Tuning a nanobody against an ASCH domain-containing protein

The target is an ASCH domain-containing protein, possibly just one domain of it. The site spans helices, strands and loops, and mixes nonpolar side chains with arginines and other polar groups.

Target sequence: MTADKETNALPPKTCTIDRLVTVSEDVNKVMEGRKTATRRNGRYADVGEIMILKDKKFIVERVYSQSLGQLTDEHARQEGFETVEEYKNKILSFHPGMPWLPKMRVWVHEFSPVSE

The binder is a 124-residue nanobody (VHH), which starts as: EVQLVESGGGVVQPGRSLRLSCAASGFKLREHPLHWVRQAPGKGLEWIGNIPNGDYKMYNPSLKSLVTISRDDSTNTLYLQMNSLRAEDTAIYYCARSSGPPEDPGFPFFLDYWGKGTLVTVSS

The two are predicted to dock like this:
């Protein structure tokens, strides 16, 4: 049984949905449909919450945890990169000296535009 | 000042248990999750687990049957209970702090402060 398969007792959120996508490059990727997920070190939103970016609404469809070692190129594409290596290198570029720990778990937030 | 001080390491016989402590100062555990990470001789760092906000615990699946992480908010201390220790559990054990929002809202994992580590040697 994995830690993220049982959703009856989710941990408390560690932040708020307005902090889920903040860097302008990432906001642009979401607005252009190139980014459909964001990974954080804690849970920032519940399923069904609305994220507002530049007057456009996005609904959180799925929230779950995964290990960094479980990343695939498909997960990287959801983050707006072509490969896991590209995504990893971008993350490490902001935090020199930070180790990449394949077993460390992170929280995934998947979202989609609200039709209107 | 943010400080993390691990203790409780030492030489233990195989099959025994050991409890490590990480005393934190300069911040509250409930605001910045702490992690346990270890490094065996000649190996890379291996994430053990964390206890984010609340009582929810996340573990490296390979280790989850061997370890228990707990915390005491009143003493601002994180604990690692290790059972049925084997020679491959010999390592320096570190505690490390996740940076909290808002310092790094865009990235899934970084550990901004580390303790000096405590050495556990499992040897007969």
């Amino acid at each position: 049984m994995t830690a993220d398969k049982e959703t009856n007792a989710l941990p408390p959120k560690t932040c708020t949905i307005d902090r889920l996508v903040t860097v302008s490059e990432d906001v642009n990727k979401v607005m252009e449909g190139r980014k459909t997920a964001t990974r954080r070190n804690g849970r920032y939103a519940d399923v069904g919450e609305i994220m507002i970016l530049k007057d456009k609404k996005f609904i959180v469809e799925r929230v779950y945890s995964q290990s960094l070692g479980q990343l695939t190129d498909e997960h990287a594409r959801q983050e707006g990169f072509e490969t896991v290596e590209e995504y990893k290198n971008k993350i490490l570029s902001f935090h020199p000296g930070m180790p990449w720990l394949p077993k460390m778990r992170v929280w995934v937030h998947e979202f989609s535009p609200v039709s209107e | 000042e943010v400080q993390l001080v691990e203790s409780g390491g030492g030489v233990v016989q195989p099959g025994r248990s050991l409890r490590l402590s990480c005393a934190a100062s300069g911040f509250k555990l409930r605001e910045h999750p702490l992690h346990w990470v270890r490094q065996a001789p000649g190996k890379g760092l291996e994430w053990i687990g964390n206890i984010p906000n609340g009582d929810y615990k996340m573990y490296n699946p390979s280790l989850k049957s061997l370890v228990t992480i707990s915390r005491d908010d009143s003493t601002n201390t994180l604990y690692l209970q290790m059972n049925s220790l084997r020679a491959e559990d010999t390592a320096i054990y570190y505690c490390a702090r996740s940076s909290g929002p808002p310092e790094d809202p865009g990235f899934p994992f970084f550990l901004d402060y580390w303790g000096k580590g405590t050495l556990v040697t499992v040897s007969s």

Numbering is sequential along each chain and follows no antibody scheme. All structures and binding effects here are computed, not measured. Each candidate mutates the working design, meaning the best binder so far.

We begin with Y56R in CDR2, where the tyrosine rests against target Pro11 and Trp107. The candidate ranks worse and is dropped. It cannot be placed reliably on the target, so the arginine's contacts are unknown. A flexible, charged chain is plausibly a poor substitute for a ring beside proline and tryptophan.

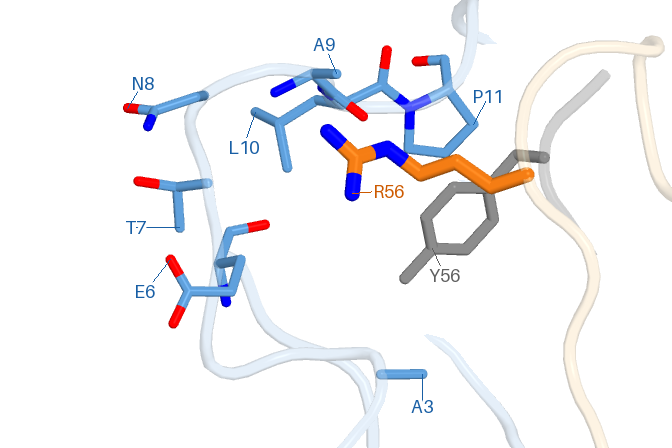
Y56R near target Ala9, Leu10 and Pro11, with the old side chain gray, the new one orange and target residues blue. The close-ups each come from a single predicted structure, whose polar contacts are dashed; a bond that most other predictions lack is treated as absent in the text.

P108D changes a CDR3 proline that touches target Arg40 and shares a backbone hydrogen bond with Asn41. Computed binding goes up, and the mutation is kept. The aspartate contacts both residues and hydrogen bonds to the target's Asn41 backbone and Tyr44. A small acidic group probably suits these hydrogen-bond donors and the nearby positive charge.

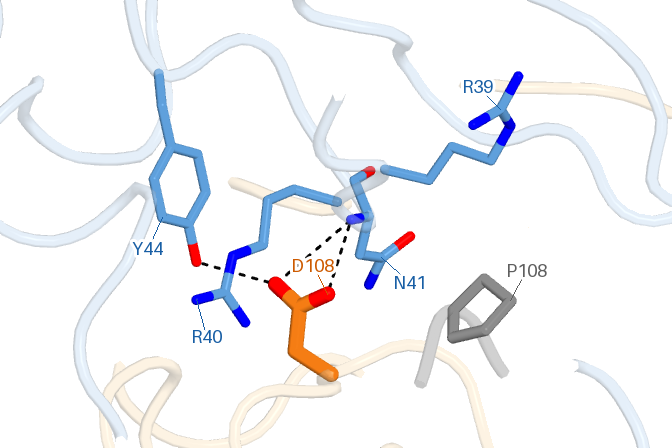
P108D beside target Arg39, Arg40, Asn41 and Tyr44.

N53K/D108L replaces that aspartate along with CDR2 Asn53, which touches target Thr14 and bonds to the Lys13 backbone. The pair ranks far lower and is discarded. Lys53 retains the asparagine's contacts, but Leu108 holds only target Arg40, and binder Phe107 loses its helix contacts. The missing hydrogen bonds at 108 are the likelier cause, though neither mutation is tested alone.

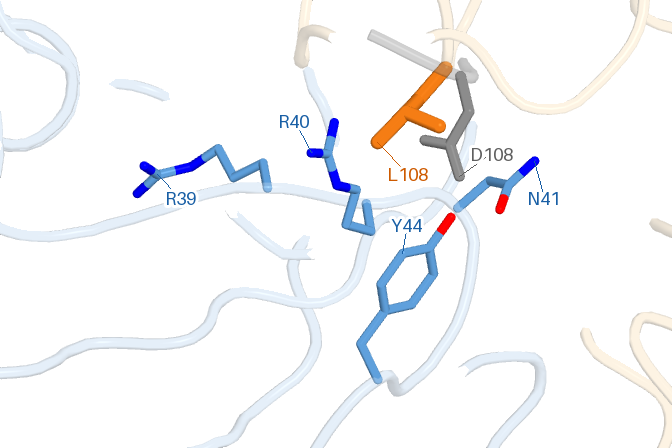
D108L with target Arg40, Asn41 and Tyr44.

L111Y swaps a CDR3 leucine that lies against target Met104. This is predicted to impair binding severely, so leucine stays. No dependable bound structure emerges, and it is only a guess that the longer, hydroxyl-tipped ring fits this nonpolar spot poorly.

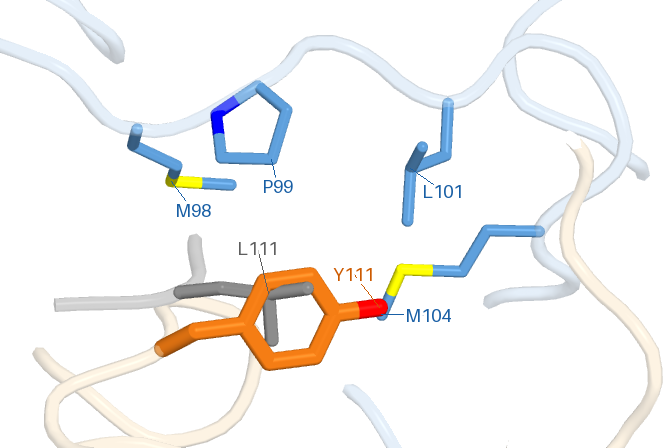
L111Y among target Met98, Pro99, Leu101 and Met104.

Y56F/E103F/F109P/D112A alters CDR2 and CDR3 together. Binder Tyr56 touches target Pro11 and hydrogen bonds to Trp107, while binder Glu103 has no consistent partner. Phe109 sits among target Arg39, Arg40, Leu68, Ile91 and Val106, and binder Asp112 meets target His95. Computed binding goes down sharply, and none of the four is kept. Without a trustworthy model of the complex, the loss cannot be assigned to any one mutation.

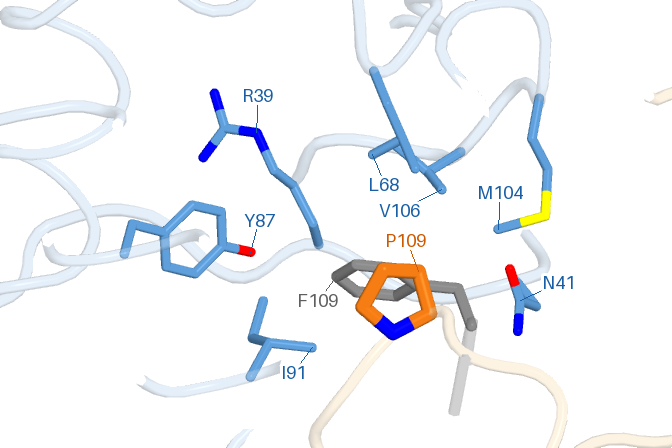
F109P surrounded by target Arg39, Leu68, Ile91 and Val106.

D108Y returns to the aspartate that bonds to target Asn41 and Tyr44. This candidate ranks lower, leaving Asp108 in place. The binder shifts, and the tyrosine bonds to target Asp26 and touches Arg40 and Ile91, with a backbone bond to Asn41. These contacts apparently do not make up for losing the negative charge and the Tyr44 bond.

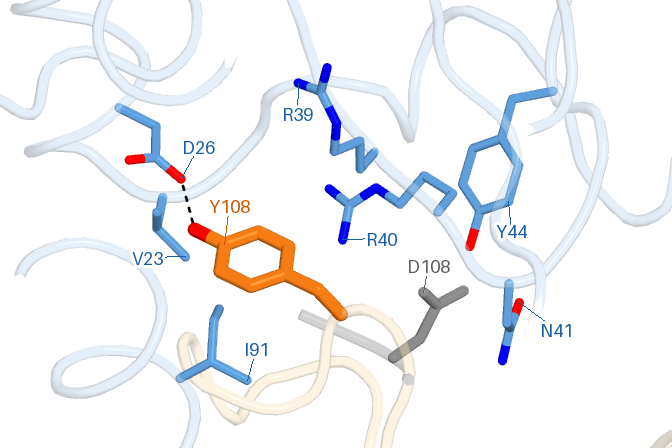
D108Y near target Asp26, Arg40, Asn41, Tyr44 and Ile91.

In CDR2, P52F replaces a proline that touches target Thr14. The modelled interface improves, and Phe52 joins the working design. Its ring reaches target Asn41 and Gly42 as well as Thr14. The broader coverage seems to outweigh binder Asn53 letting go of target Lys13 and Thr14.

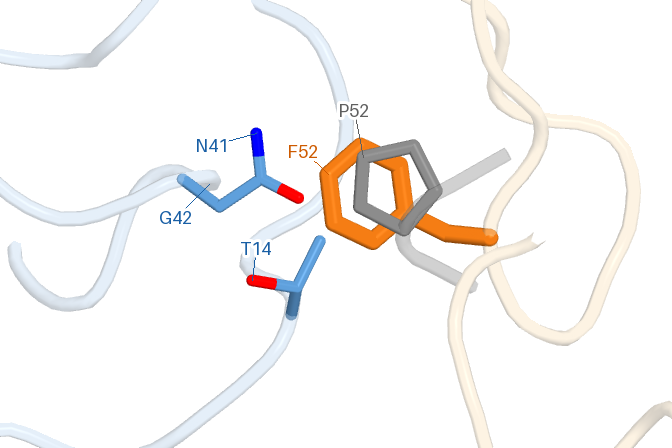
P52F alongside target Thr14, Asn41 and Gly42.

F107D exchanges a CDR3 ring lying along target Tyr87, Lys90, Ile91 and Phe94. It is predicted to improve binding and is carried forward. The binder repositions, with Asp107 hydrogen bonding to target His95 and binder Asp108 forming a salt bridge to target Arg40. The benefit may come from how the whole loop settles, which the old ring's contacts would not have revealed.

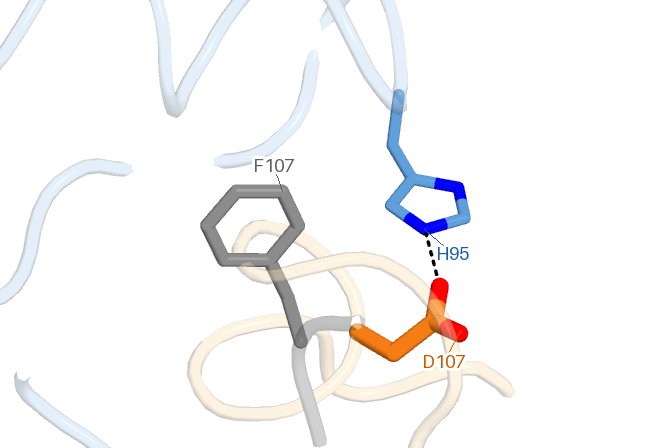
F107D next to target His95.

F110I changes the CDR3 residue resting on target His95 and Met98. The candidate ranks worse, so it is set aside. Isoleucine keeps both partners and adds target Ile91, but the salt bridge from binder Asp108 to target Arg40 disappears, as does binder Pro105's contact with target Val23. In this loop, the local gain may cost more elsewhere.

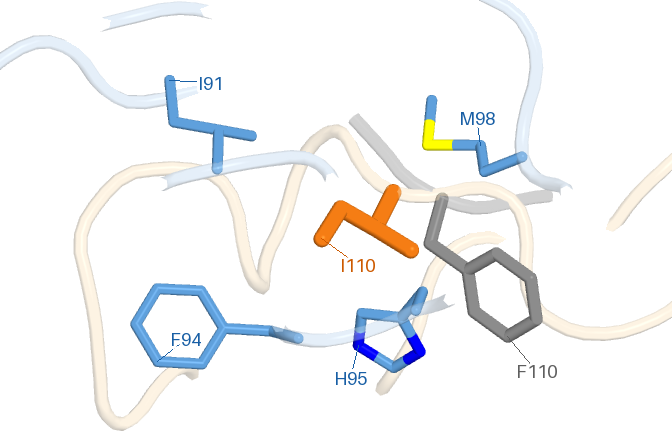
F110I with target Ile91, Phe94, His95 and Met98.

E103W replaces a CDR3 glutamate that now forms a salt bridge with target Arg19 and a backbone hydrogen bond to Thr22. The modelled interface deteriorates greatly, and Glu103 is retained. The variant's placement is too uncertain to read contacts from. Losing the charge pair, adding a bulky ring, or both could be responsible.

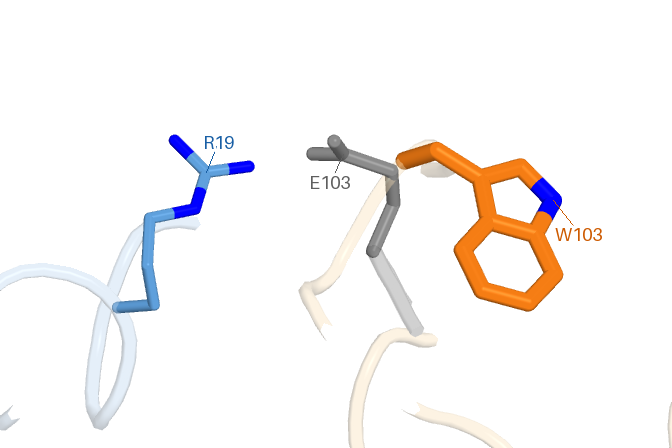
E103W beside target Arg19.

D55G/M58Q/F109P/F110I pairs two CDR2 mutations with two in CDR3. Binder Asp55 has no lasting contact, and Met58 lies against target Arg105 and Trp107. Binder Phe109 touches target Leu68, Ile91, Met104 and Val106, while Phe110 meets target His95 and Met98. The combination ranks higher, and all four enter the working design.

In the shifted complex, Gly55 still has no regular partner, and Gln58 adds a hydrogen bond to target Ser65. Pro109 contacts target Arg39, Arg40 and Val106, and Ile110 adds a backbone bond to target Asn41. Both CDR3 mutations appeared earlier in lower-ranking candidates, so their value probably depends on their neighbours. No single change can take the credit.

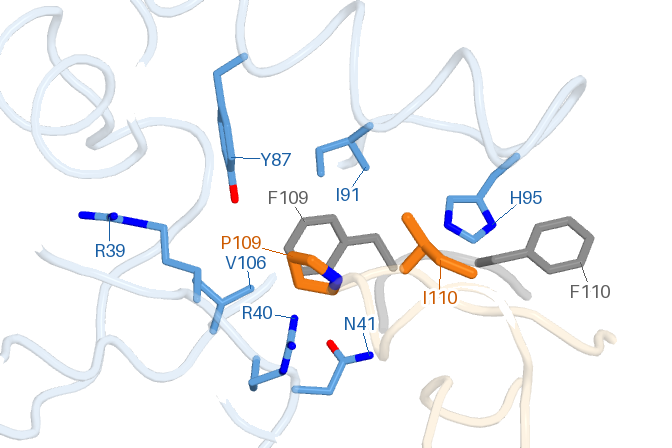
F109P/F110I among target Arg39, Arg40, Asn41, Ile91, His95 and Val106.

D112A, now on its own, trims a CDR3 aspartate that has no stable target contact at this stage. Computed binding is essentially unchanged, and the mutation is not adopted. Alanine only grazes target Met98, so there seems little to gain or lose.

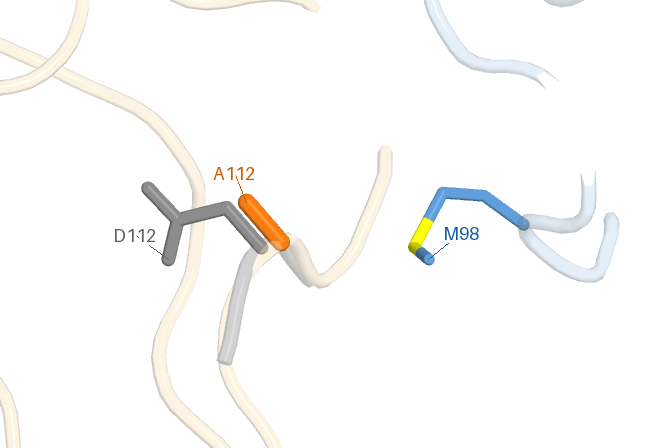
D112A near target Met98.

G106M adds a side chain to a CDR3 glycine that brushes target Thr22 and Val23. It ranks about the same, and glycine stays. Methionine contacts target Val23 and Phe94 and makes a backbone bond to Arg40. Losses elsewhere, including a salt bridge from binder Lys64 to target Asp4, may offset this.

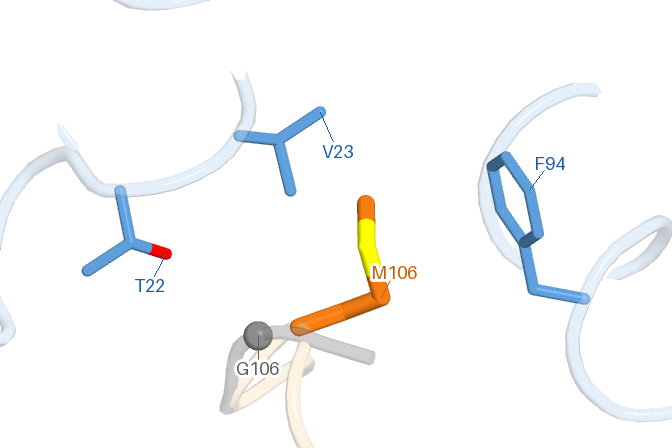
G106M with target Thr22, Val23 and Phe94.

G100P stiffens CDR3 at a glycine in faint contact with target Tyr44. Predicted binding holds level, so the working design stands. Proline finds no steady partner, and polar contacts elsewhere are both gained and lost, perhaps cancelling out.

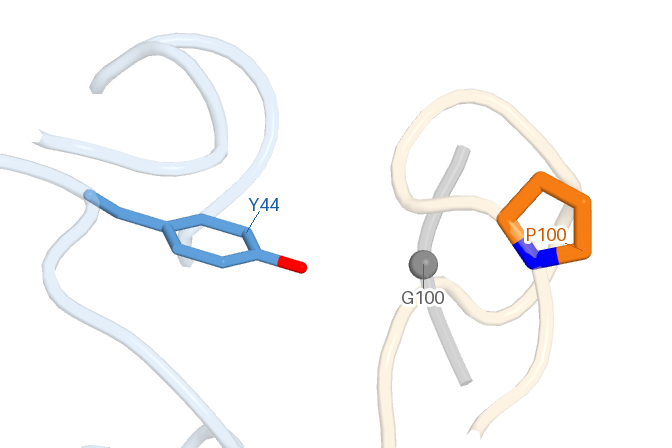
G100P beside target Tyr44.

Y59H alters a CDR2 tyrosine that only just reaches target Glu6. The ranking hardly moves, and Tyr59 remains. Histidine makes no persistent contact, as fits a position at the margin of the interface.

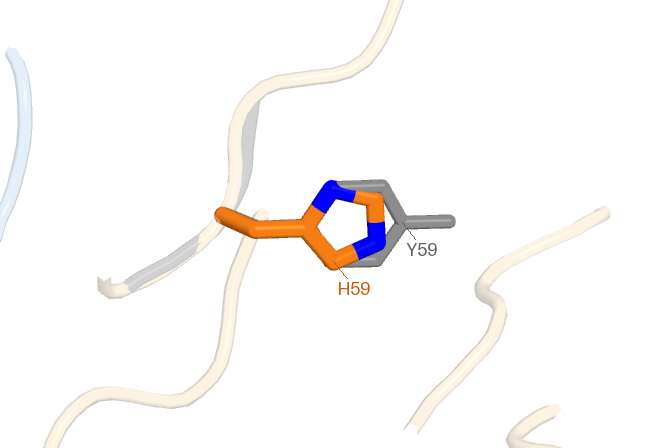
Y59H, with no target residue close enough to be drawn.

F52Y adds a hydroxyl to the CDR2 ring now resting on target Pro11 and Thr14. The modelled interface is about as good as before, and Phe52 is retained. Tyrosine preserves both contacts and hydrogen bonds to target Trp107. The shared ring probably does the useful work, since a new hydrogen bond must also repay the cost of displacing water.

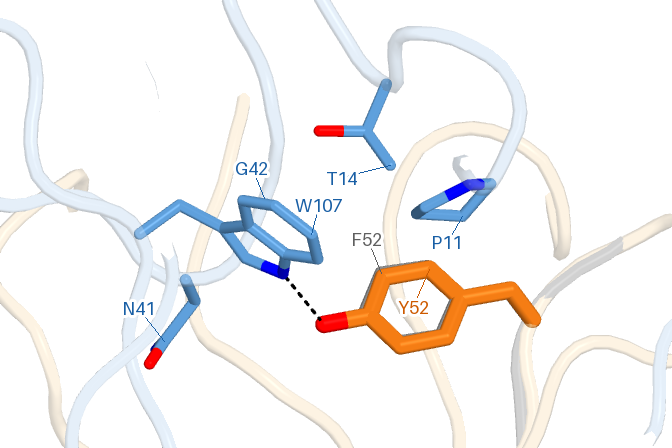
F52Y near target Pro11, Thr14 and Trp107.

S98P/P102D changes two CDR3 residues, a serine against target Asn41 and a proline that skims target Arg19. Computed binding goes up, and both are kept. Pro98 still touches Asn41, Asp102 forms a salt bridge with Arg19, and binder Pro101 gains a backbone bond to Arg19 and contact with target Tyr44. Charge pairing, a better-shaped loop or both may explain the gain.

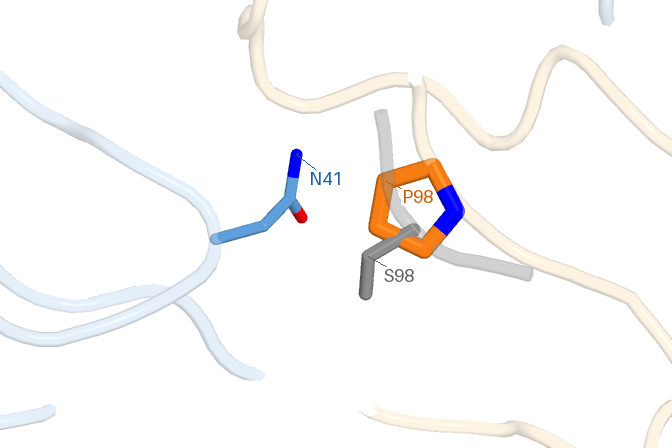
S98P next to target Asn41.

D102W replaces the aspartate just paired with target Arg19. This candidate ranks about level with the working design, which keeps Asp102. Tryptophan lies against the arginine, suggesting that ring packing can stand in for the salt bridge, or that the bridge matters little.

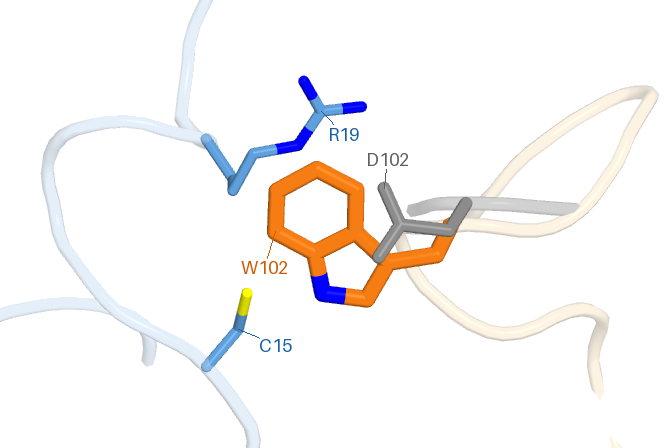
D102W with target Cys15 and Arg19.

The best design overall carries P52F/D55G/M58Q/S98P/P102D/F107D/P108D/F109P/F110I. It ranks far higher than the starting nanobody, and its interface is predicted with confidence.

Its sequence is: EVQLVESGGGVVQPGRSLRLSCAASGFKLREHPLHWVRQAPGKGLEWIGNIFNGGYKQYNPSLKSLVTISRDDSTNTLYLQMNSLRAEDTAIYYCARPSGPDEDPGDDPILDYWGKGTLVTVSS

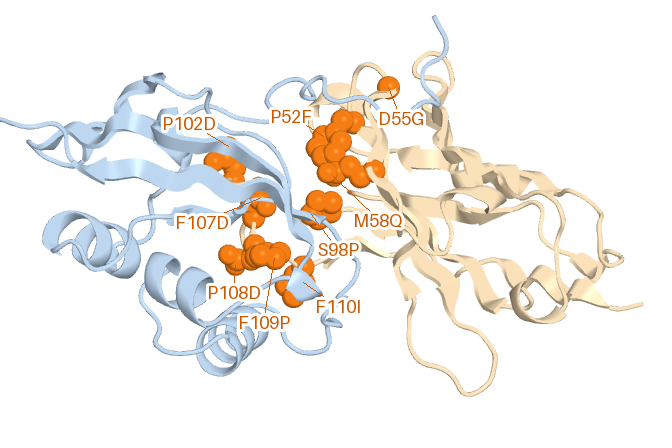
The whole final complex, with the target pale blue, the binder pale orange and side chains that differ from the start as orange spheres.

The predictions favor a CDR3 that offers this target both acidic and nonpolar groups. Aspartates at binder positions 107 and 108 together engage target Arg40, Asn41, Tyr44 and His95, and each is supported by a single mutation. Next to them, binder Pro109, Ile110 and Leu111 cover target Leu68, Ile91, Met98, Leu101, Met104 and Val106, although the first two are favored only as part of a combination. Near target Arg19, binder position 102 accepts aspartate or tryptophan.

In CDR2, the predictions favor aromatic rings at 52 and 56 around target Pro11, with Gln58 bonding to target Ser65 in the best model. Framework residues Leu45, Trp47 and Trp114 contact the target stretch from Pro99 to Arg105, but are never varied. The changes to avoid are arginine at binder position 56, tryptophan at 103, tyrosine at 111 and a large uncharged residue at 108. Extra contacts alone do not reliably raise predicted binding, so judge each mutation by what the rest of the interface gives up.